# Fitting a minibinder to ribosomal protein eL31

A surface that mixes exposed hydrophobic side chains with charged ones poses a double problem: a binder must cover the nonpolar patches while leaving each nearby charge either a partner or access to water. The site considered here, on large ribosomal subunit protein eL31 from Nitrososphaerota, is such a surface.

Target sequence: MSQLRKEVTLNLREAYEAPKLRRAKRALNIIREKAARIAKTERVKISEELARFIFSRSIERPPRKVTVVVEKDEEGEAIVSLGGEVAAEQGADQ

Starting minibinder, 66 residues: SEEDTVDELEKYMDKFIEKVESSENPEDRATKRSIAEEVLEEAEKETGNPKVISLLKERFKPLLNQ

Predicted structure:
Amino acid sequence: MSQLRKEVTLNLREAYEAPKLRRAKRALNIIREKAARIAKTERVKISEELARFIFSRSIERPPRKVTVVVEKDEEGEAIVSLGGEVAAEQGADQ
Amino acid sequence: SEEDTVDELEKYMDKFIEKVESSENPEDRATKRSIAEEVLEEAEKETGNPKVISLLKERFKPLLNQ
Repeated sequence: MSQLRKEVTLNLREAYEAPKLRRAKRALNIIREKAARIAKTERVKISEELARFIFSRSIERPPRKVTVVVEKDEEGEAIVSLGGEVAAEQGADQ
Repeated sequence: SEEDTVDELEKYMDKFIEKVESSENPEDRATKRSIAEEVLEEAEKETGNPKVISLLKERFKPLLNQ
């Protein structure tokens, strides 16, 4: 039973240490690192919706914070999706 | 392969960034647009994942706009 489901706001300010063009990638890596610690696994998968959100808001200044939902799948991988709303509507993503 | 969508997206974004940073005029918009078109063309030939193409087009849209 993978009952791990945590909604958490992650600090992404560290991404600003990178050059402007690389900040979105740094932000995704920060999300992966923090989610890995929360879920106690090194295997982290970012949802497409979250990736789109980070890239669309990273022209010069990516979000300094992002609210995400961290869940574990049946294989023990962490899945990170957008939080603060219904992150995944059943059947809508398919 | 769908699990790799974000990883593939990052791969092509790395190619874009690397080419822009190594160009003679990294800040030039026409240079960035040309490189974005090149990377998108490469991705269209290499990937079988249409979501990667869609996401790249979304990301490059400000550069590909007239």

In the starting model, the binder's first helix laid Val6 against target Ile46 and Ala51, Leu9 against target Phe55, and Phe16, Ile17 and Val20 around target Leu21. Its Glu10, Asp14 and Glu21 paired with target Arg32, Lys25 and Arg22, respectively. The third helix met target Glu48, Arg52 and Phe55.

Each candidate was made from, and compared with, the best design so far, called the template. All structures and effects described here are computed predictions, untested by experiment.

## Candidate 1: V20Y

V20Y was disfavored by the calculation. Binder Val20, in the first helix, had rested against target Leu21, but with tyrosine there the binder could not be placed reliably. The larger ring may not have fitted a space suited to valine. The starting design remained the template.

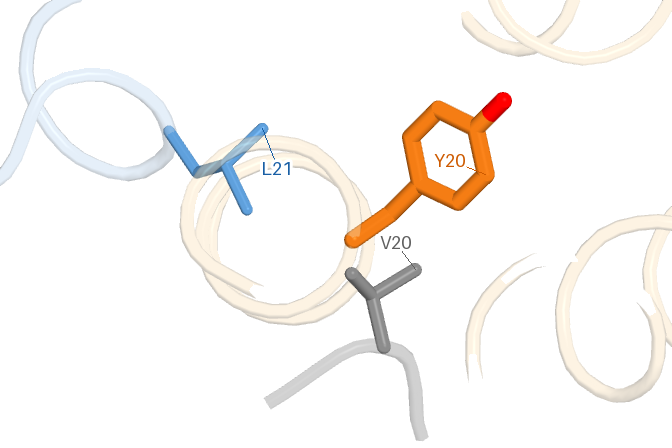
V20Y beside target Leu21, with the variant laid onto the earlier pose; the old side chain is gray, the new one orange and the target blue. The close-ups each come from a single predicted structure, whose polar contacts are dashed; the description keeps to bonds found in a majority of the models.

## Candidate 2: E3Q and E21D

The predicted effect of E3Q with E21D was negative. Binder Glu3, in the N-terminal loop, had touched target Lys45, while binder Glu21 formed a salt bridge with target Arg22. The double mutant had no dependable binding orientation and was dropped. Aspartate's shorter reach might have compromised the bridge, but neither mutation could be blamed individually.

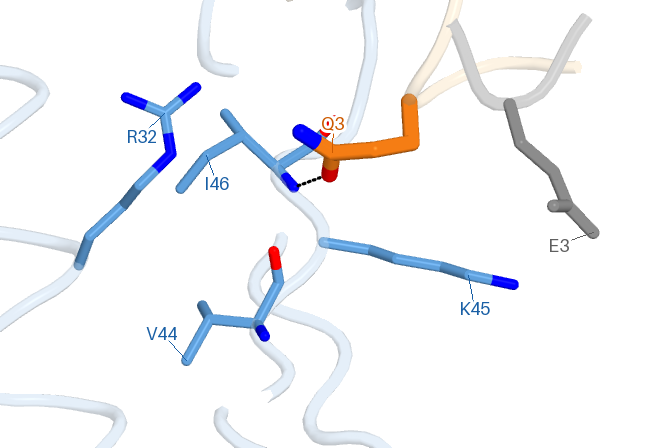
E3Q with target Arg32, Val44, Lys45 and Ile46.

## Candidate 3: E3F

E3F was predicted to improve binding. Where binder Glu3 had met only target Lys45, phenylalanine also reached Ile46, Ser47 and Ile79. Nearby, binder Glu2 gained a hydrogen bond to the backbone of target Glu48, while binder Thr5 lost its bond to that residue. Broader packing plausibly helped in this setting, and Phe3 entered the template.

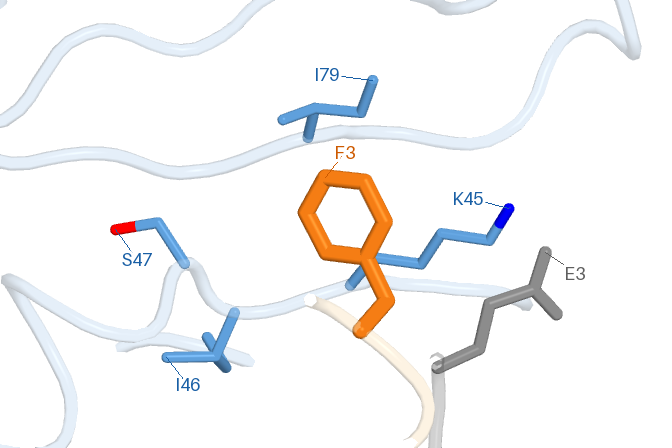
E3F with target Lys45, Ile46, Ser47 and Ile79.

## Candidate 4: F3Q

The calculation disfavored F3Q, so Phe3 stayed. Glutamine still touched target Lys45 and hydrogen-bonded to the backbone of Ile46, but gave up the ring's wider contacts. The salt bridge from binder Glu58 to target Arg52 also disappeared. The new hydrogen bond apparently did not repay these losses.

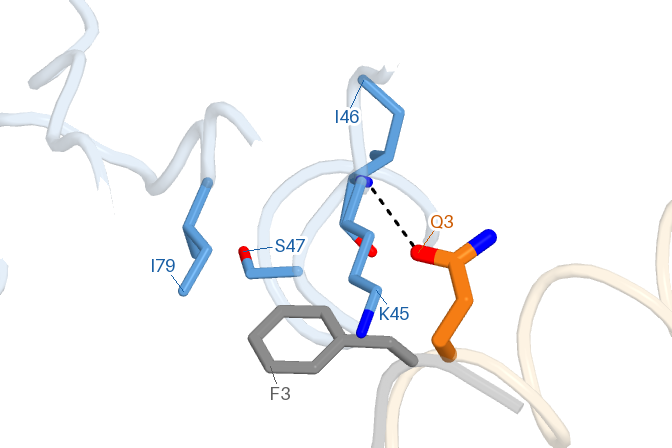
F3Q beside target Lys45, Ile46, Ser47 and Ile79.

## Candidate 5: R59M

R59M had a positive predicted effect and was carried forward. In the third helix, binder Arg59 had lain against target Phe55 and Ile59 and hydrogen-bonded to the Phe55 backbone. Methionine kept the packing without the bond, and binder Met13 gained contact with target Lys25. A flexible, uncharged side chain probably suited this hydrophobic patch because covering it no longer meant drawing a charge partly out of water.

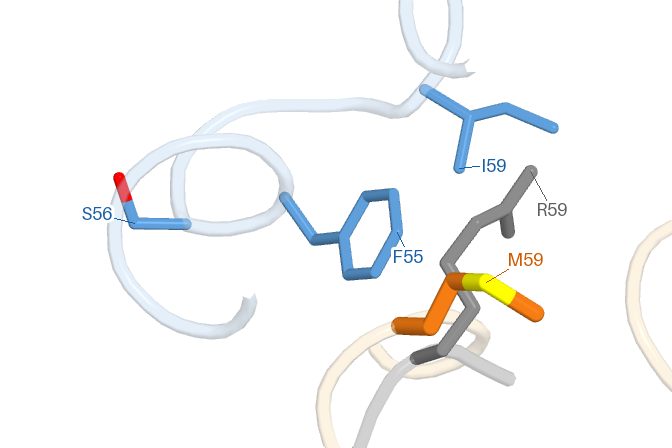
R59M with target Phe55, Ser56 and Ile59.

## Candidate 6: K61D

K61D was predicted to impair binding and was discarded. Neither residue at this third-helix position made lasting contact with the target, although binder Met13 lost its contact with target Lys25. The contacts offered little explanation; aspartate's low helix propensity was one possible cause.

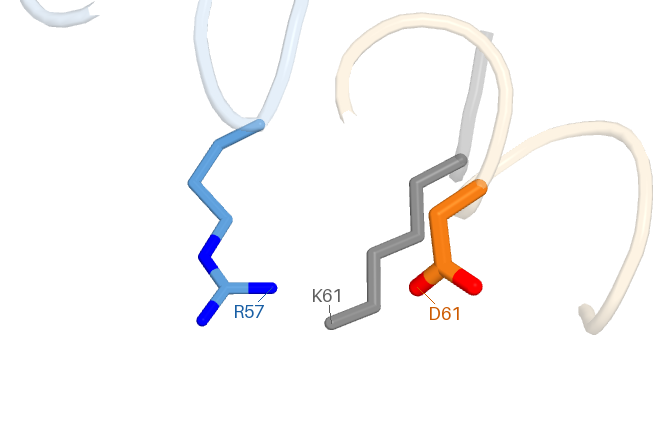
K61D with target Arg57.

## Candidate 7: E18D and P62I

Together, E18D and P62I were disfavored, leaving the template unchanged. Binder Glu18, in the first helix, had lacked a regular partner, whereas Asp18 formed a salt bridge with target Arg22. In the third helix, Pro62 had grazed target Arg57, and Ile62 settled against target Ser56. These added contacts did not explain the decline.

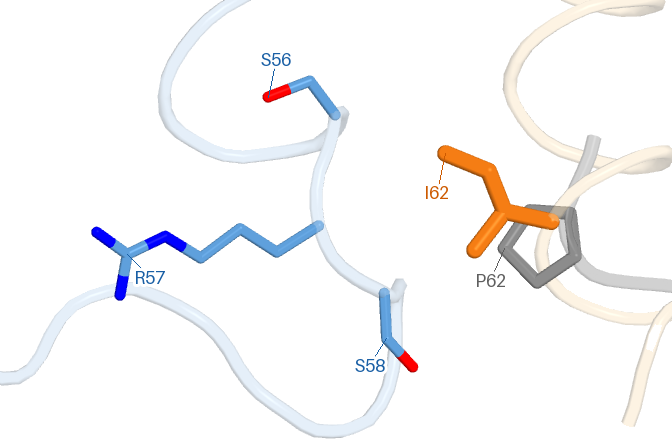
P62I with target Ser56, Arg57 and Ser58.

## Candidate 8: P62I

Alone, P62I was essentially neutral in the calculation and was not adopted. Like proline, isoleucine stayed at the margin, just brushing target Arg57 and Ser58. New hydrogen bonds from binder Ser54 and Lys61 brought no net advantage. By inference, the preceding penalty came from E18D or from the combination.

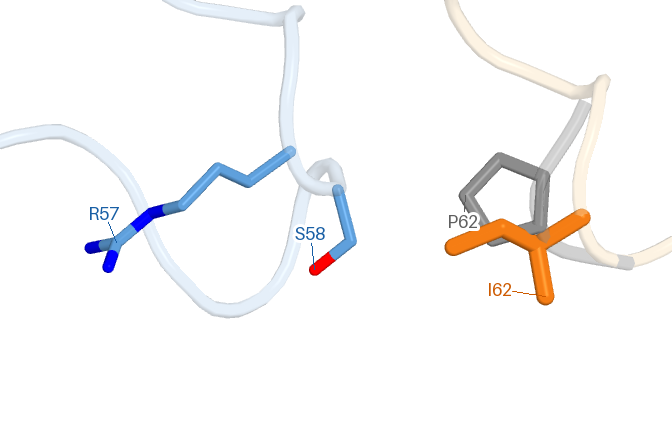
P62I beside target Arg57 and Ser58.

## Candidate 9: K51F

For K51F the predicted effect was negative, and lysine was retained. Binder Lys51, in the third helix, only skimmed target Glu48 in this template. Phenylalanine made fuller contact, but binder Leu55 and Glu58 lost their packing against target Glu48 and Arg52, respectively. A nonpolar ring was probably a poorer neighbor for a carboxylate than a positive charge had been.

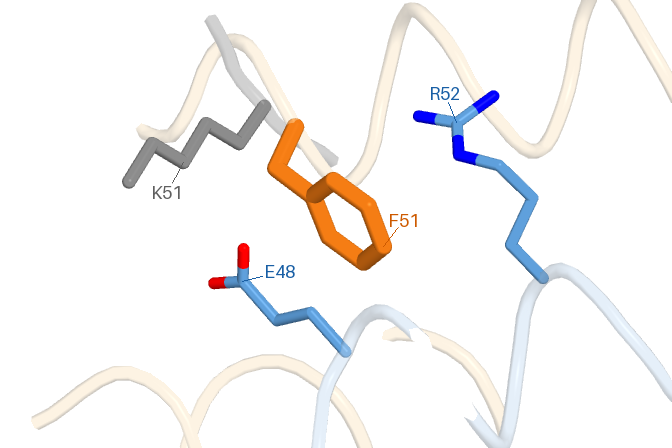
K51F with target Glu48 and Arg52.

## Candidate 10: F3E and K32R

F3E with K32R was favored by the calculation, and both entered the template. Returning binder position 3 to glutamate removed the ring's contacts and left that side chain without a consistent partner. In the second helix, binder Arg32 preserved lysine's salt bridge to target Glu60 and also reached target Leu21. Arginine's longer, flat-ended side chain may have served both purposes, but this comparison could not divide the credit between the mutations.

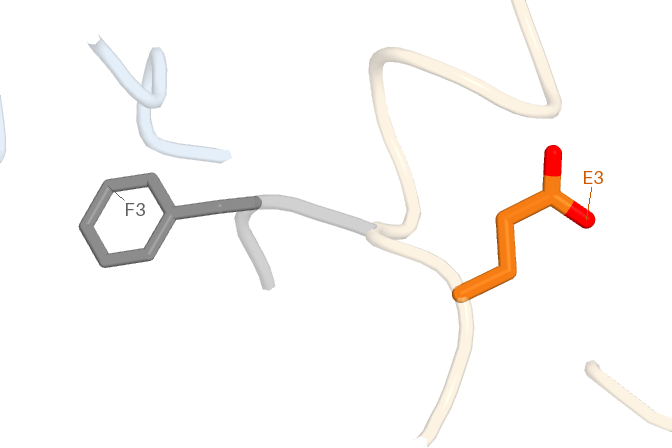
F3E, with the old binder laid onto the new pose and no target residue close enough to draw.

## Candidate 11: E3F

On this template, E3F was strongly disfavored. Replacing the unengaged binder Glu3 restored contact with target Lys45, Ile46, Ser47 and Ile79. However, binder Asp7 lost its salt bridge to target Arg32, and binder Met59 parted from target Ile59.

The mutation that had helped a binder carrying Lys32 and Arg59 thus hurt one carrying Arg32 and Met59. Seating the ring may have shifted the binder at the expense of contacts that now mattered more. Glu3 was kept.

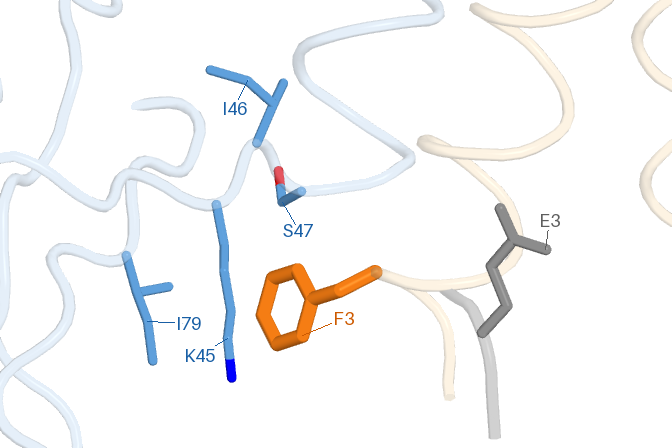
E3F with target Lys45, Ile46, Ser47 and Ile79, the old binder laid onto the new pose.

## Candidate 12: E21L

E21L was predicted to impair binding and was set aside. Binder Glu21 had paired with target Arg22; the leucine instead touched the target's own Leu21. Binder Glu18 took over the salt bridge, while binder Met59 lost contact with target Ile59. The result suggested that where a bridge came from mattered, and that added hydrophobic contact was no substitute.

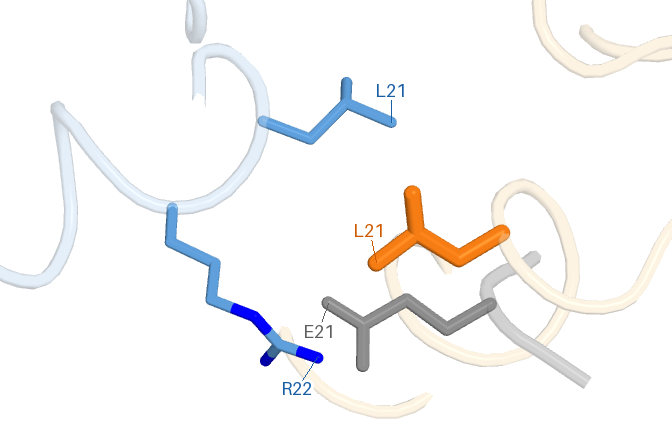
E21L with target Leu21 and Arg22.

## Candidate 13: K57E

K57E left the prediction about the same, and the template stood. Neither side chain at this third-helix position engaged the target persistently, which probably explained why a charge reversal was tolerated. A hydrogen bond from binder Ser54 to target Arg52 appeared without evident benefit.

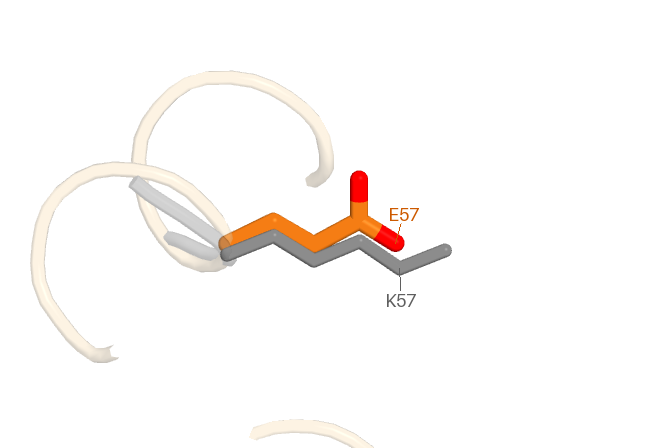
K57E, with no target residue near enough to be shown.

## Candidate 14: M59I

The predicted effect of M59I was neutral. Isoleucine preserved methionine's contacts with target Phe55 and Ile59 and added Ser56. The first helix gained some packing, while binder Leu55 lost contact with target Glu48. The patch seemed to accept either hydrophobic shape, and Met59 remained in the template.

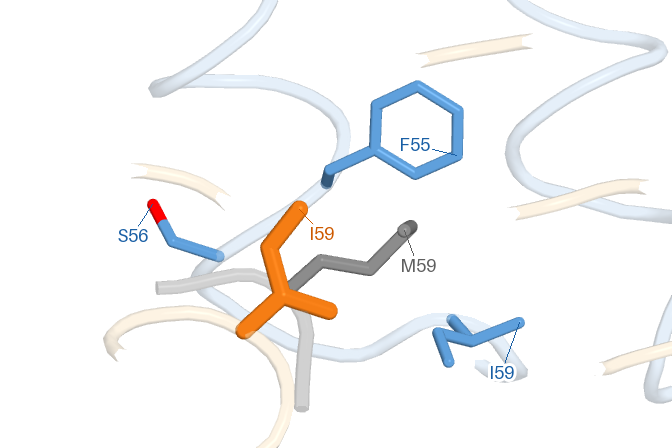
M59I with target Phe55, Ser56 and Ile59.

## Candidate 15: E3F and D28S

The calculation disfavored E3F combined with D28S, and neither was kept. Binder position 28, in a loop, had no regular target partner before or after. Phe3 regained its patch around target Ile46, but binder Asp7, Leu55 and Met59 lost contacts with target Arg32, Arg52 and Ile59, respectively. This resembled E3F alone, although the effect of D28S by itself remained unknown.

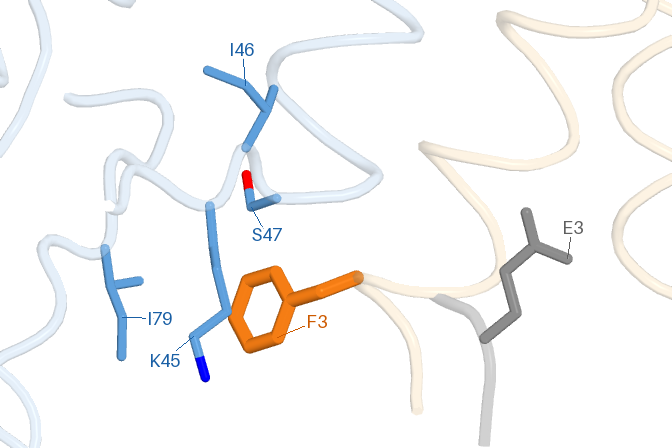
E3F beside target Lys45, Ile46, Ser47 and Ile79, with the old binder superimposed on the new pose.

## Candidate 16: V6L and K51R

V6L with K51R had a large negative predicted effect and was rejected. Both positions kept their partners: binder Leu6 lay against target Ile46 and Ala51, and binder Arg51 bridged to target Glu48. Elsewhere, binder Asp7 lost its bridge to target Arg32, and binder Glu10 left target Leu28. Extra bulk may have displaced the first helix, though the responsible mutation was not isolated.

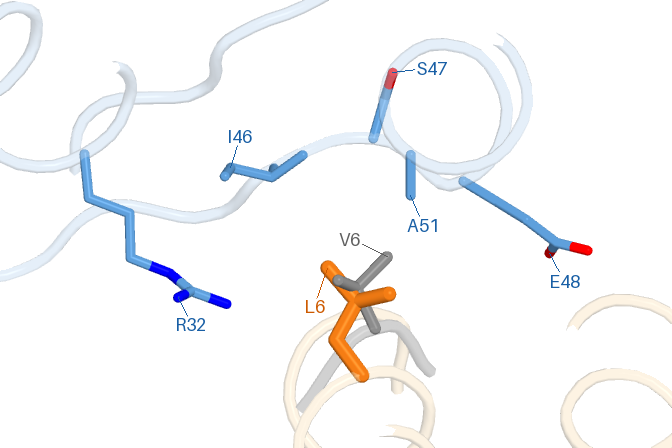
V6L with target Arg32, Ile46, Ser47, Glu48 and Ala51.

## Candidate 17: E3F and E18D

Pairing E3F with E18D was predicted to impair binding, so the template was retained. Both formerly unengaged positions found partners: binder Phe3 met the patch around target Ile46, and binder Asp18 paired with target Arg22. Once more, the bridge from binder Asp7 to target Arg32 was lost, a cost that may have outweighed the additions.

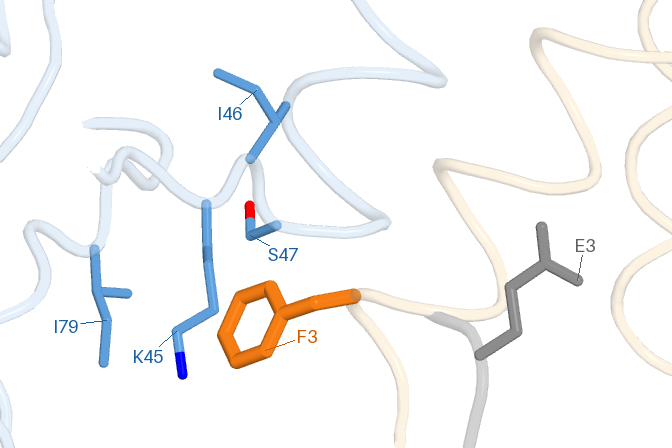
E3F and target Lys45, Ile46, Ser47 and Ile79, with the old binder overlaid on the new pose.

## Candidate 18: E3F and K51R

E3F with K51R was disfavored and went no further. Binder Phe3 made its familiar contacts, while binder Arg51 kept the salt bridge to target Glu48 without lysine's packing. Binder Asp7, Leu9 and Leu55 lost contacts with target Arg32, Phe55 and Arg52, respectively. A local gain again seemed to cost contacts elsewhere, though either mutation could have contributed.

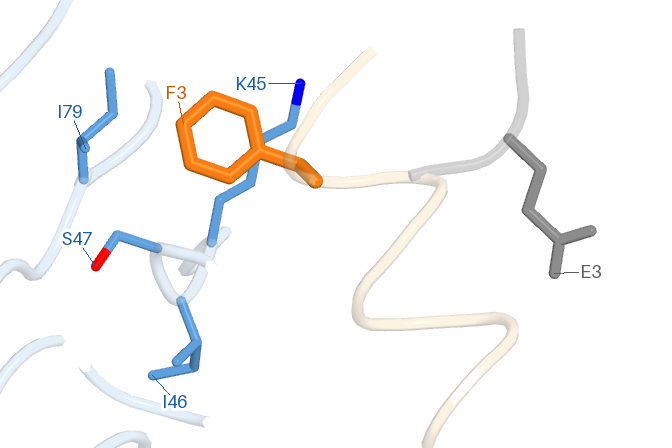
E3F near target Lys45, Ile46, Ser47 and Ile79, the old binder placed on the new pose.

## Candidate 19: D4E

D4E was predicted to impair binding greatly and was not adopted. Binder Asp4, in the N-terminal loop, had rested against target Lys45, whereas glutamate found no lasting partner. Binder Glu2 and Met13 gained contacts, but binder Leu55 and Met59 lost theirs with target Glu48 and Ile59, respectively. An extra methylene may have altered how the binder sat, although the contacts only partly explained so large a penalty.

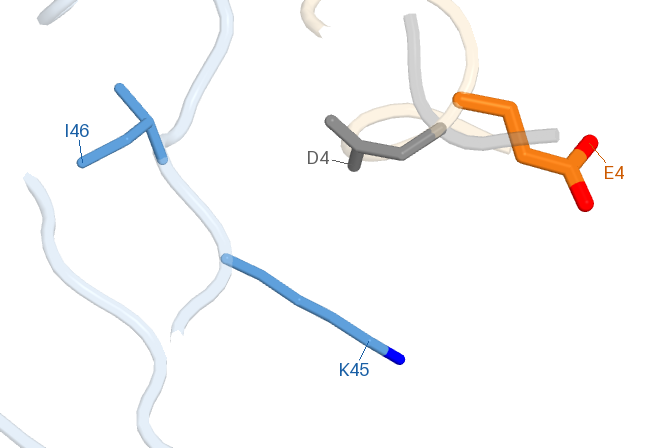
D4E with target Lys45 and Ile46.

## The resulting design: K32R and R59M

The best design overall was candidate 10. It differed from the start only by K32R and R59M, yet the calculation favored it by a wide margin and predicted its interface with confidence.

Final sequence: SEEDTVDELEKYMDKFIEKVESSENPEDRATRRSIAEEVLEEAEKETGNPKVISLLKEMFKPLLNQ

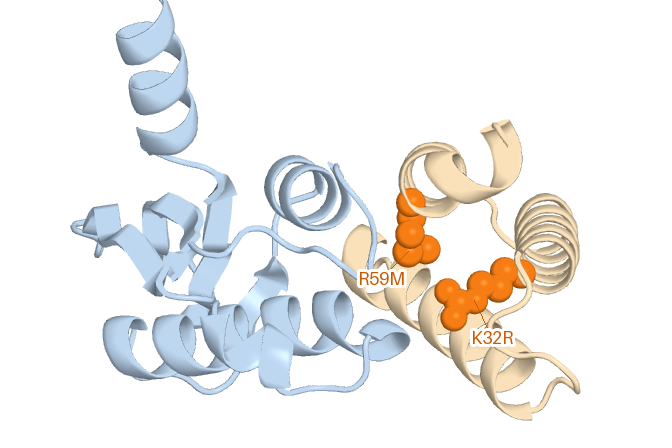
The final complex, with the target pale blue, the binder pale orange and the side chains that differ from the start as orange spheres.

## What this target wants from a binder

The predictions favored a hydrophobic strip of well-fitted side chains. Binder Val6 met target Ile46 and Ala51, binder Ile17 and Val20 covered target Leu21, and binder Leu9, Met13, Phe16 and Met59 gathered around target Phe55 and Ile59. At binder position 59, methionine was preferred to arginine, and isoleucine served about equally well.

Around that strip, the favored design supplied complementary charges. Binder Asp7 and Glu10 paired with target Arg32, Asp14 with target Lys25, and Glu21 with target Arg22, while the short Asp4 lay against target Lys45. Binder Lys51 answered target Glu48, and binder Arg32 reached both target Glu60 and Leu21.

The predictions argued against tyrosine at binder position 20, glutamate at 4, aspartate at 61, the nonpolar replacements tried at 21 and 51, and enlarging 6 and 51 together. Once the binder carried Arg32 and Met59, they also favored glutamate over phenylalanine at position 3, where the ring consistently came with loss of the Asp7 salt bridge. Overall, they favored preserving contacts along the whole interface over adding more at one end.